User: My target is a four helix bundle protein from a Gemmatimonadaceae bacterium: MADFKKLLVWQKAHATALDAHRIGGRIRGANHSTLRHQIIKSAMSVPANIVEGSGHQSAREFSRFLRMALNSTTELEYQILTAKDLRVLPESGSLTLLSQIIEVRKMIYGLMRYLSSRAAAGEKPENPRATRLN

My starting binder is an antibody Fv: VH: QVQLVQSGAEVKKPGSSVKVSCKASGYDFLNNPIHWVRQAPGQGLEWIGWILPIFGYTEYNEKFKGKATITADESTNTAYMELSSLRSEDTAVYYCARVDPGTHDTYWGQGTLVTVSS VL: DIQMTQSPSTLSASVGDRVTITCRSSQSLIDEFGDNLLEWYQQKPGKAPKLLIYKASNLQSGVPARFSGSGSGTEFTLTISSLQPDDFATYYCFQGRSHPYTFGQGTKVEVK

The predicted pose of the binder on its target:
């Protein structure tokens, strides 16, 4: 297996997960503990899917896990916006996490462009879920 | 600065093989795909394939499967393309090119002329 | 395979002219994220290609603002608003939507 620690997209996703743990811990109110845990879980799912994909020997399988990581960035974005709108996460922390998510998302998109095996399928594009919100 | 330096021009006989090198510097070789593109004399550009060096993943244009073999060596930051069973129609300039998946920055090697003649 | 067809094949122009090059693809170049995976390259004799435009309309860093790209789906245009002496070259469109990746046949822009 390739060493995922050398993979730049993993390094950026891992840093985002650590920052989400640090910043998400600032969510106040006992009635918001579920949202805090959801933010941390979604943020950690991004690098986890990248690591899982890196264990495969095919570009097609890696691309599949990158799509799962991409979907997790969308869930995380929603949760951060929710925390910001509920005023349970500081604005600066929210903006920092959103900026990191956008960077990670751009890197995932760039790699998926190369790894998608569209030539063999000749398929029409499907409507991507939350990725259309760029 | 980002640089891709290719090996020098080659003159080969039909039926032989050639291995073109593309040495990368000034960027993260492992995390950036390298493409190979050819241009026959007076002709347009034709995509051969790519490699992602960190995993060794390759994708080939079907036209070049069995003709081209793309590899990468992390220890020297060098990509290779080997062409086998050379024919006169394989005479072309062969380019390597790097694309950053996130920023779309692209850089091209200077090209390697491979001439196949009897 | 996605065929890429450029028009015209050759274009004679003078410094200061507005130049328009068209590229048509046999299939939509819009990916599952809504991006048009179409690039424009410039190539001068004896030199490697240089990227001008990515994702149909985004100007690459360091490329003069006189270059612009437009279009979506299957029809795309490269425009040079005021041709400069440095712009006499061959231009290629390229699709990165589906393997095998393919180039247009090229458009040579030459001195009138």
């Amino acid at each position: 297996m390739a060493d995922f620690k050398k993979l730049l997209v993993w390094q950026k996703a891992h840093a985002t997960a650590l920052d989400a743990h640090r910043i998400g811990g600032r969510i106040r109110g006992a009635n918001h503990s579920t949202l805090r845990h959801q933010i941390i879980k979604s943020a950690m799912s991004v690098p986890a899917n990248i690591v899982e994909g890196s264990g495969h020997q095919s570009a097609r399988e890696f691309s599949r896990f990158l799509r799962m990581a991409l979907n997790s960035t969308t869930e995380l974005e929603y949760q951060i916006l929710t925390a910001k709108d509920l005023r349970v996460l500081p604005e600066s922390g929210s903006l920092t996490l959103l900026s990191q998510i956008i960077e990670v998302r751009k890197m995932i998109y760039g790699l998926m462009r190369y790894l998608s095996s569209r030539a063999a399928a000749g398929e029409k594009p499907e409507n991507p879920r939350a990725t259309r919100l760029n | 600065q980002v640089q891709l330096v290719q090996s020098g021009a080659e003159v080969k006989k039909p039926g032989s093989s050639v291995k073109v090198s593309c040495k990368a510097s000034g960027y993260d070789f492992l995390n950036n795909p390298i493409h190979w593109v050819r241009q026959a004399p007076g002709q347009g550009l034709e995509w051969i394939g790519w490699i992602l060096p960190i995993f060794g993943y390759t994708e080939y244009n079907e036209k070049f499967k069995g003709k081209a073999t793309i590899t990468a060596d992390e220890s020297t930051n060098t990509a290779y393309m080997e062409l086998s069973s050379l024919r006169s129609e394989d005479t072309a300039v062969y380019y390597c090119a790097r694309v950053d998946p996130g920023t779309h920055d692209t850089y091209w090697g200077q090209g390697t002329l491979v001439t196949v003649s009897s | 395979d996605i065929q890429m067809t450029q028009s015209p094949s050759t274009l004679s122009a003078s410094v200061g002219d507005r130049v328009t090059i068209t590229c048509r693809s046999s299939q939509s170049l819009i990916d599952e994220f809504g991006d048009n995976l179409l690039e424009w390259y410039q190539q001068k004799p004896g030199k490697a290609p240089k990227l001008l435009i990515y994702k149909a309309s985004n100007l690459q860093s360091g490329v003069p603002a006189r270059f612009s790209g437009s279009g979506s789906g299957t029809e795309f245009t490269l425009t040079i608003s005021s041709l400069q002496p440095d712009d006499f070259a061959t231009y290629y469109c390229f699709q990165g939507r589906s393997h095998p990746y393919t180039f247009g046949q090229g458009t040579k822009v030459e001195v009138k």

Where do they meet?

Reply: Every structure and binding outcome here comes from computation rather than experiment. Numbering is sequential along each chain; binder residues are marked HC (heavy) or LC (light), and unmarked residues are the target's.

HC loops H1 and H2 cover the stretch from Lys6 to Leu8, with H2 also reaching Ala59, Phe62 and Leu115. Both chains surround Tyr114, while LC loop L1 rests against Tyr109 and Arg113 on the same helix.

User: HC Asn31, in H1, hydrogen-bonds to the backbone of Lys6 and Leu8 and lies against Leu7 and Leu8. Is HC N31Y likely to hurt the interaction?

Reply: Yes, it is predicted to hurt badly, and no reliable binding arrangement emerges. A bulky ring probably cannot reproduce the small amide's backbone hydrogen bonds. The starting sequence remains the working design, the one each new variant builds on.

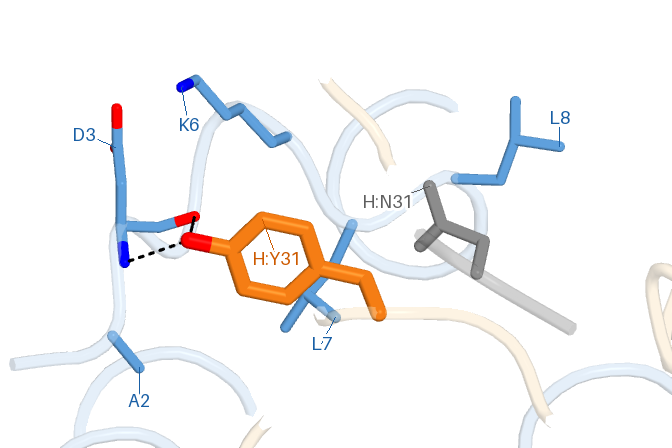
HC N31Y near target Lys6, Leu7 and Leu8, with the old side chain gray, the new one orange and target residues blue. Dashes in these pictures mark polar contacts in a single prediction; the text counts only contacts that most of the models share.

User: HC Ile54, in H2, touches Lys6 and Leu7, while LC Pro100, in L3, has no stable contact. Is binding lost with HC I54N plus LC P100F?

Reply: Yes, predicted binding declines steeply, leaving the complex undefined. Losing a hydrophobic contact or reshaping L3 could each be responsible. Neither mutation is kept.

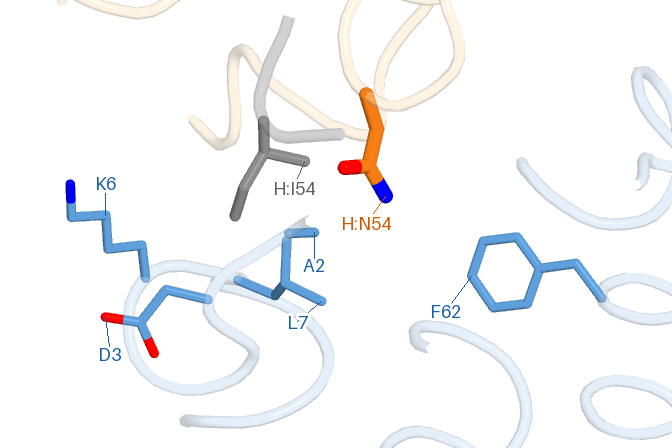
HC I54N beside target Ala2, Lys6, Leu7 and Phe62.

User: HC Asp28, in H1, only grazes Leu8. Does HC D28N weaken the interaction?

Reply: No, the modelled interaction tightens, and this becomes the working design. HC Asn28 still just grazes Leu8, though the binder shifts position. Removing a negative charge may matter, but the contacts don't explain the gain.

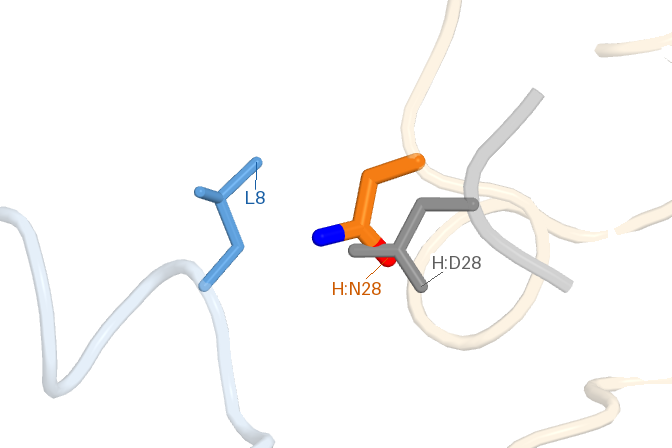
HC D28N beside target Leu8.

User: Say what HC P33E, I54E and Y57A with LC L37F do to the interaction.

Reply: Beforehand, HC Pro33 in H1 touches Tyr114; HC Ile54 meets Ala2, Lys6 and Leu7; HC Tyr57 in H2 meets Ala59, Leu115 and Arg118; and LC Leu37 in L1 touches Arg113. The mutations greatly loosen the predicted interaction and are dropped. No dependable complex forms, plausibly because charges enter nonpolar contacts while an aromatic ring disappears.

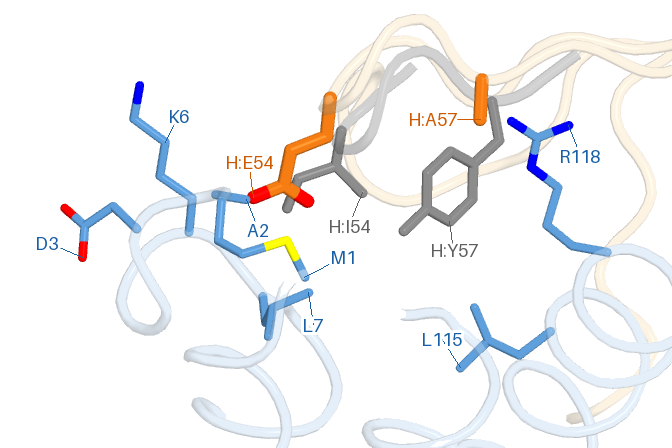
HC I54E and Y57A overlaid on the earlier pose, near target Lys6, Leu7, Leu115 and Arg118.

User: Does combining HC L30F, Y57F and G102P with LC E39Y favour binding or disfavour it?

Reply: HC Leu30 in H1 touches Lys6, HC Tyr57 has the contacts just described, HC Gly102 in H3 brushes Lys106 and Gly110, and LC Glu39 in L1 has no consistent partner. The combination strongly disfavours predicted binding and is discarded. The binder's placement becomes uncertain; larger rings or a stiffened H3 might be responsible.

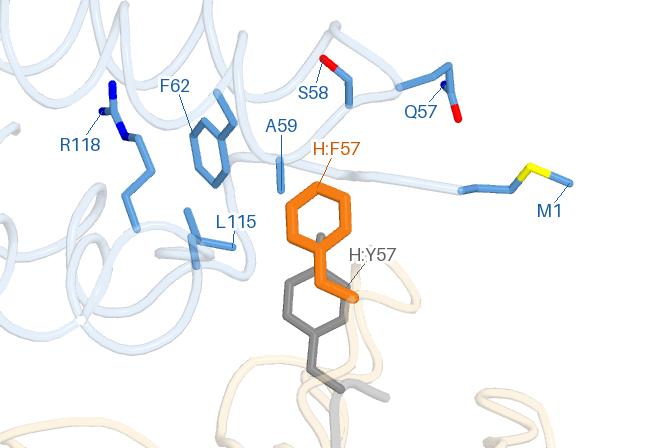
HC Y57F near target Ala59, Phe62, Leu115 and Arg118.

User: Could you tell me whether HC P33G, I54L, E59K and H104E are likely to hurt the interaction?

Reply: HC Pro33 sits against Tyr114 and HC Ile54 against Ala2, Lys6 and Leu7. HC Glu59 in H2 skims Ser117, Arg118 and Ala121, and HC His104 in H3 skims Arg113. The set is predicted to hurt severely, so the working design stands. Without a trustworthy structure, lost packing or a lysine near Arg118 are only possible explanations.

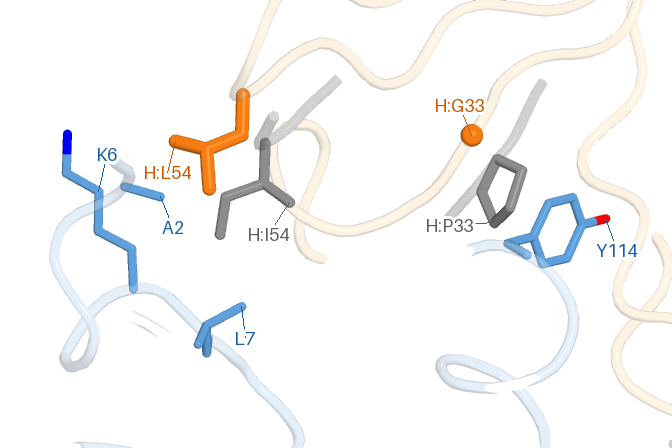
HC I54L and P33G overlaid on the earlier pose, near target Ala2, Lys6, Leu7 and Tyr114.

User: Is binding lost with HC L52K, I54V and F55I plus LC Y101G?

Reply: In H2, HC Leu52 brushes Leu111, while HC Ile54 and HC Phe55 together cover Met1, Ala2, Lys6, Leu7 and Phe62. LC Tyr101 in L3 grazes Ser117. Computed binding falls sharply, and the variant is set aside. It finds no clear position, perhaps because smaller side chains and a new charge erode H2's hydrophobic patch.

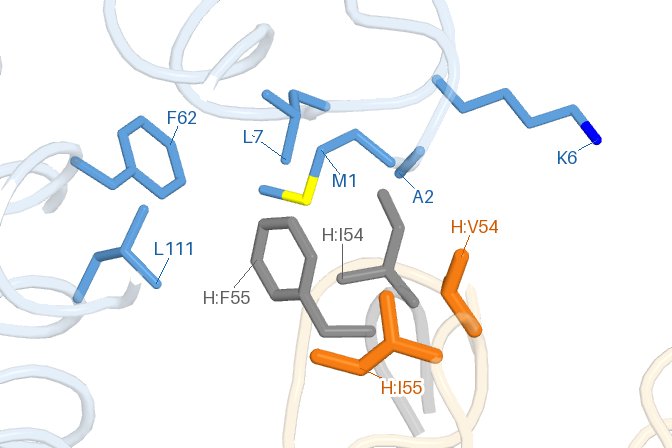
HC F55I and I54V overlaid on the earlier pose, near target Met1, Ala2, Leu7 and Phe62.

User: HC Pro33 rests on Tyr114. Does HC P33H alone weaken the interaction?

Reply: Yes, it greatly weakens the predicted interaction, so proline stays. No credible complex emerges. Histidine's polar ring may fit poorly in the space beside Tyr114.

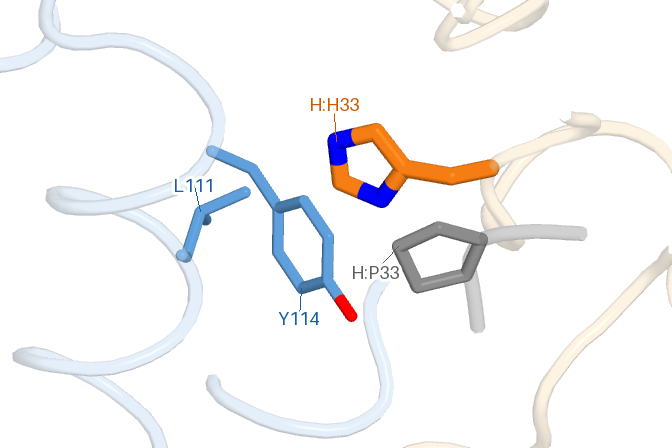
HC P33H beside target Leu111 and Tyr114.

User: HC Pro101, in H3, lies against Gly110 and Tyr114. Say what HC P101E does to the interaction.

Reply: It loosens the modelled interaction and isn't kept. The glutamate touches Tyr114 and hydrogen-bonds to it, but leaves Gly110. The binder shifts, separating HC Tyr57 from Arg118 and LC His99 from Ser117. The new bond apparently doesn't repay the loss of proline's compact fit against the helix.

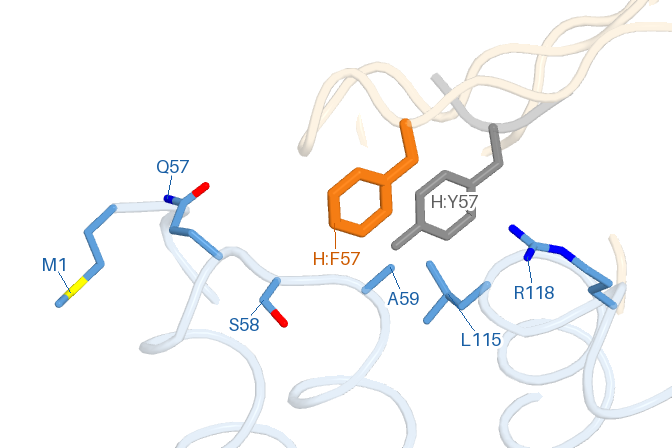
HC Y57F near target Ala59, Leu115 and Arg118.



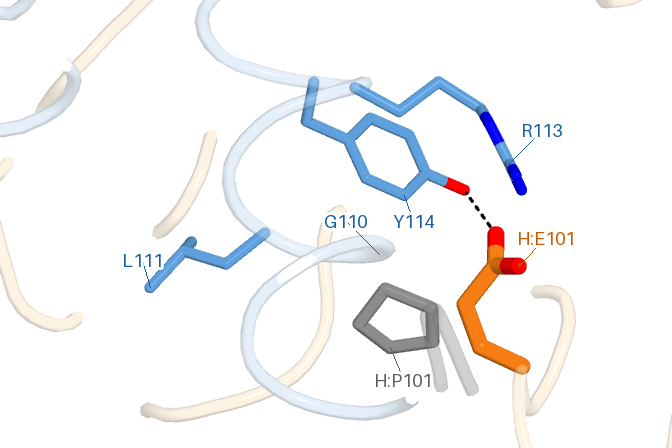
HC P101E near target Gly110, Leu111, Arg113 and Tyr114.

User: HC Tyr57 meets Ala59, Leu115 and Arg118, while LC Ser98, in L3, has no lasting contact. Does HC Y57F with LC S98Y favour binding or disfavour it?

Reply: It favours predicted binding, and both enter the working design. HC Phe57 covers Gln57, Ser58, Ala59 and Leu115, and LC Tyr98 lies along Arg118, Ala119 and Ala120. The binder moves, bringing LC Ile2 onto Ala120 and LC Phe33 onto Leu70, although LC Arg97 nears the similarly charged Arg118. The added aromatic surface may help, but neither mutation is tested alone.

By contrast, a variant that comes just before HC P101E pairs HC Y57F with HC N31G, removing the amide that bonds to the Lys6 and Leu8 backbone. Its predicted binding is far worse than its parent's, with no reliable structure, and it is discarded. That again suggests HC Asn31 is an anchor.

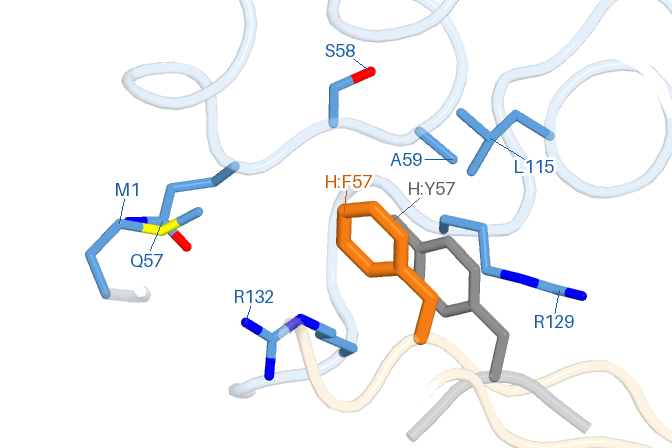
HC Y57F near target Gln57, Ser58, Ala59 and Leu115.

User: HC Pro33 still contacts Tyr114. Is HC P33I likely to hurt the interaction?

Reply: No, it is predicted to help, and it is carried forward. Isoleucine keeps the same partner, Tyr114. A branched hydrocarbon probably fits that ring better than proline does, without the polarity of histidine or glutamate or the gap left by glycine.

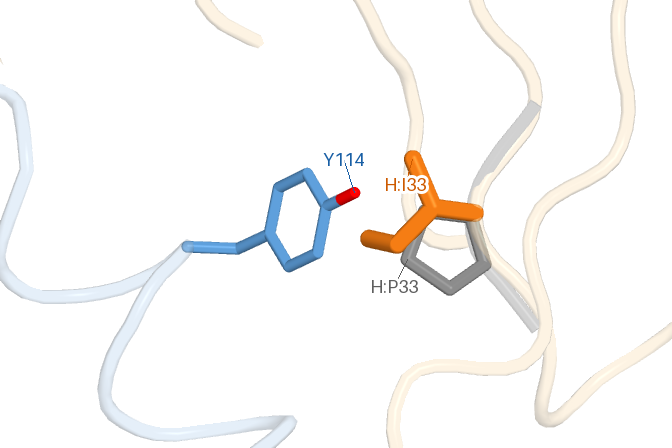
HC P33I beside target Tyr114.

User: LC His99, in L3, makes only glancing contact with Ser117 and Arg118. Is binding lost with LC H99R?

Reply: Yes, computed binding declines drastically, and the working design keeps histidine. The complex cannot be placed reliably. In these surroundings, another positive charge may be hard to accommodate near Arg113 and Arg118.

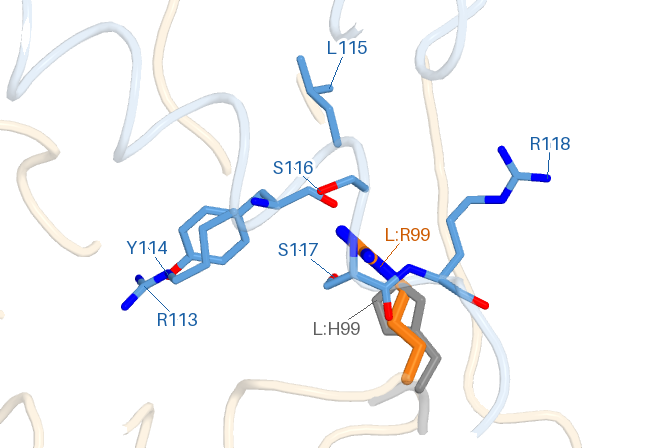
LC H99R overlaid on the earlier pose, near target Arg113, Tyr114, Ser117 and Arg118.

User: Does HC H35Y with LC F33M, Y98M and Y101E weaken the interaction?

Reply: HC His35 in H1 touches Tyr114; LC Phe33 in L1 covers Leu70, Tyr109 and Met112; LC Tyr98 touches Ala120; and LC Tyr101 meets Tyr114 and hydrogen-bonds to Ser117. The predicted interaction weakens greatly, so none is kept.

HC Tyr35 still touches Tyr114, but LC Met33 retains only Tyr109, LC Met98 moves to Arg118, and LC Glu101 has no stable partner. LC Asp35 loses its hydrogen bond to Tyr109, although HC Trp50 gains Leu115. Stripping aromatic rings from the LC is a plausible cause.

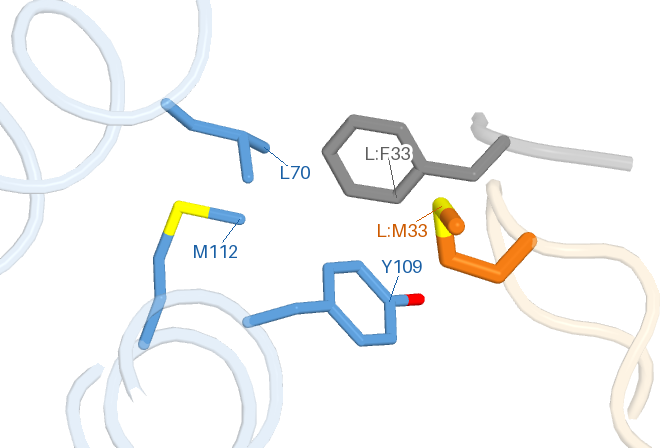
LC F33M near target Leu70, Tyr109 and Met112.

User: Say what LC F33Y, L37D, H99R and Y101F do together.

Reply: LC Phe33 and LC Tyr101 start with the contacts just described, LC Leu37 leans on Arg113, and LC His99 skims Ser117 and Arg118. The mutations tighten the predicted interaction and join the working design.

LC Asp37 forms a salt bridge with Arg113. LC Arg99 hydrogen-bonds to the backbone of Arg113 and Tyr114, lies along Ser117 and Arg118, and pairs backbones with Arg118. LC Tyr33 keeps Leu70 and Tyr109, and LC Phe101 keeps Tyr114. As the binder shifts, LC Glu32 pairs with Arg118, HC Glu59 hydrogen-bonds to Ser117 and LC Gln27 reaches Ala120, while HC Leu30 leaves Lys6.

Since LC H99R alone fares so poorly, its context evidently matters. LC Asp37 may offset the added positive charge, though no variant isolates that.

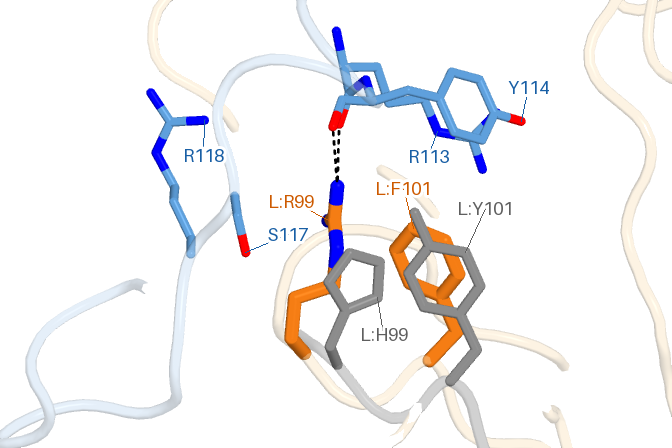
LC H99R and Y101F near target Arg113, Tyr114, Ser117 and Arg118.

User: LC Arg99 now holds the backbone of Arg113, Tyr114 and Arg118. Does LC R99T favour binding or disfavour it?

Reply: It disfavours modelled binding, so arginine stays. Threonine merely brushes Ser117 and Arg118, and the salt bridge from LC Glu39 to Arg113 also disappears. It seems too short to replace arginine's hydrogen bonds in this setting.

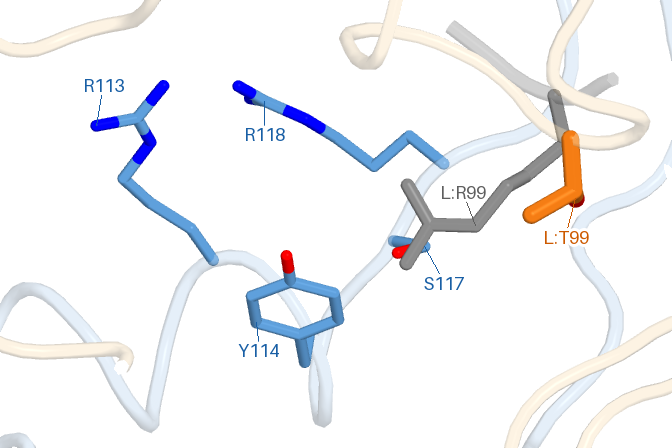
LC R99T near target Arg113, Tyr114, Ser117 and Arg118.

User: Which design is best overall?

Reply: The one carrying HC D28N, P33I and Y57F with LC F33Y, L37D, S98Y, H99R and Y101F. Its predicted binding is far better than the start's, and its interface is modelled with confidence.

Its sequence is: VH: QVQLVQSGAEVKKPGSSVKVSCKASGYNFLNNIIHWVRQAPGQGLEWIGWILPIFGFTEYNEKFKGKATITADESTNTAYMELSSLRSEDTAVYYCARVDPGTHDTYWGQGTLVTVSS VL: DIQMTQSPSTLSASVGDRVTITCRSSQSLIDEYGDNDLEWYQQKPGKAPKLLIYKASNLQSGVPARFSGSGSGTEFTLTISSLQPDDFATYYCFQGRYRPFTFGQGTKVEVK

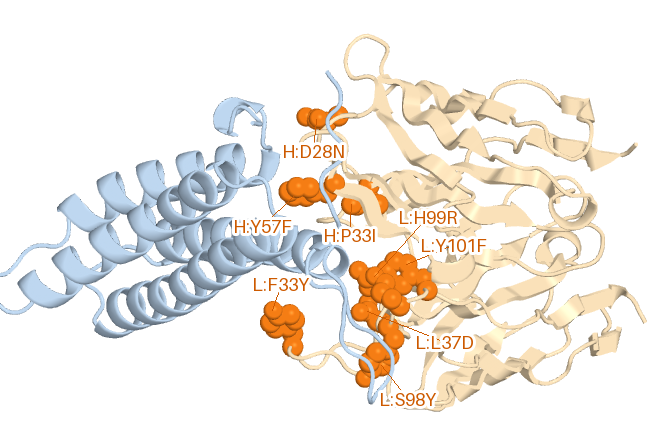
The whole final complex, with the target pale blue, the binder pale orange and side chains that differ from the start as orange spheres.

User: What does this target want from a binder?

Reply: The predictions favour a small amide, HC Asn31, on the backbone of Lys6 and Leu8, and hydrophobic HC Ile54, HC Phe55 and HC Phe57 across Leu7, Phe62 and Leu115. Around Tyr114 they favour aliphatic HC Ile33 with the rings of HC His35, HC Trp50 and LC Phe101, and compact HC Pro101 on the neighbouring helix surface.

On the LC side, they favour aromatics at LC 33 and LC 98, and acids at LC 32, LC 37 and LC 39 facing Arg118 and Arg113. LC Arg99 is favoured only with its accompanying mutations.

They disfavour replacing HC Asn31, putting polar or charged groups at HC 33, HC 54 or HC 101, and removing interface aromatics. Many of these preferences come from grouped mutations, so the firmest are those tested singly, at HC 31, HC 33, HC 101 and LC 99.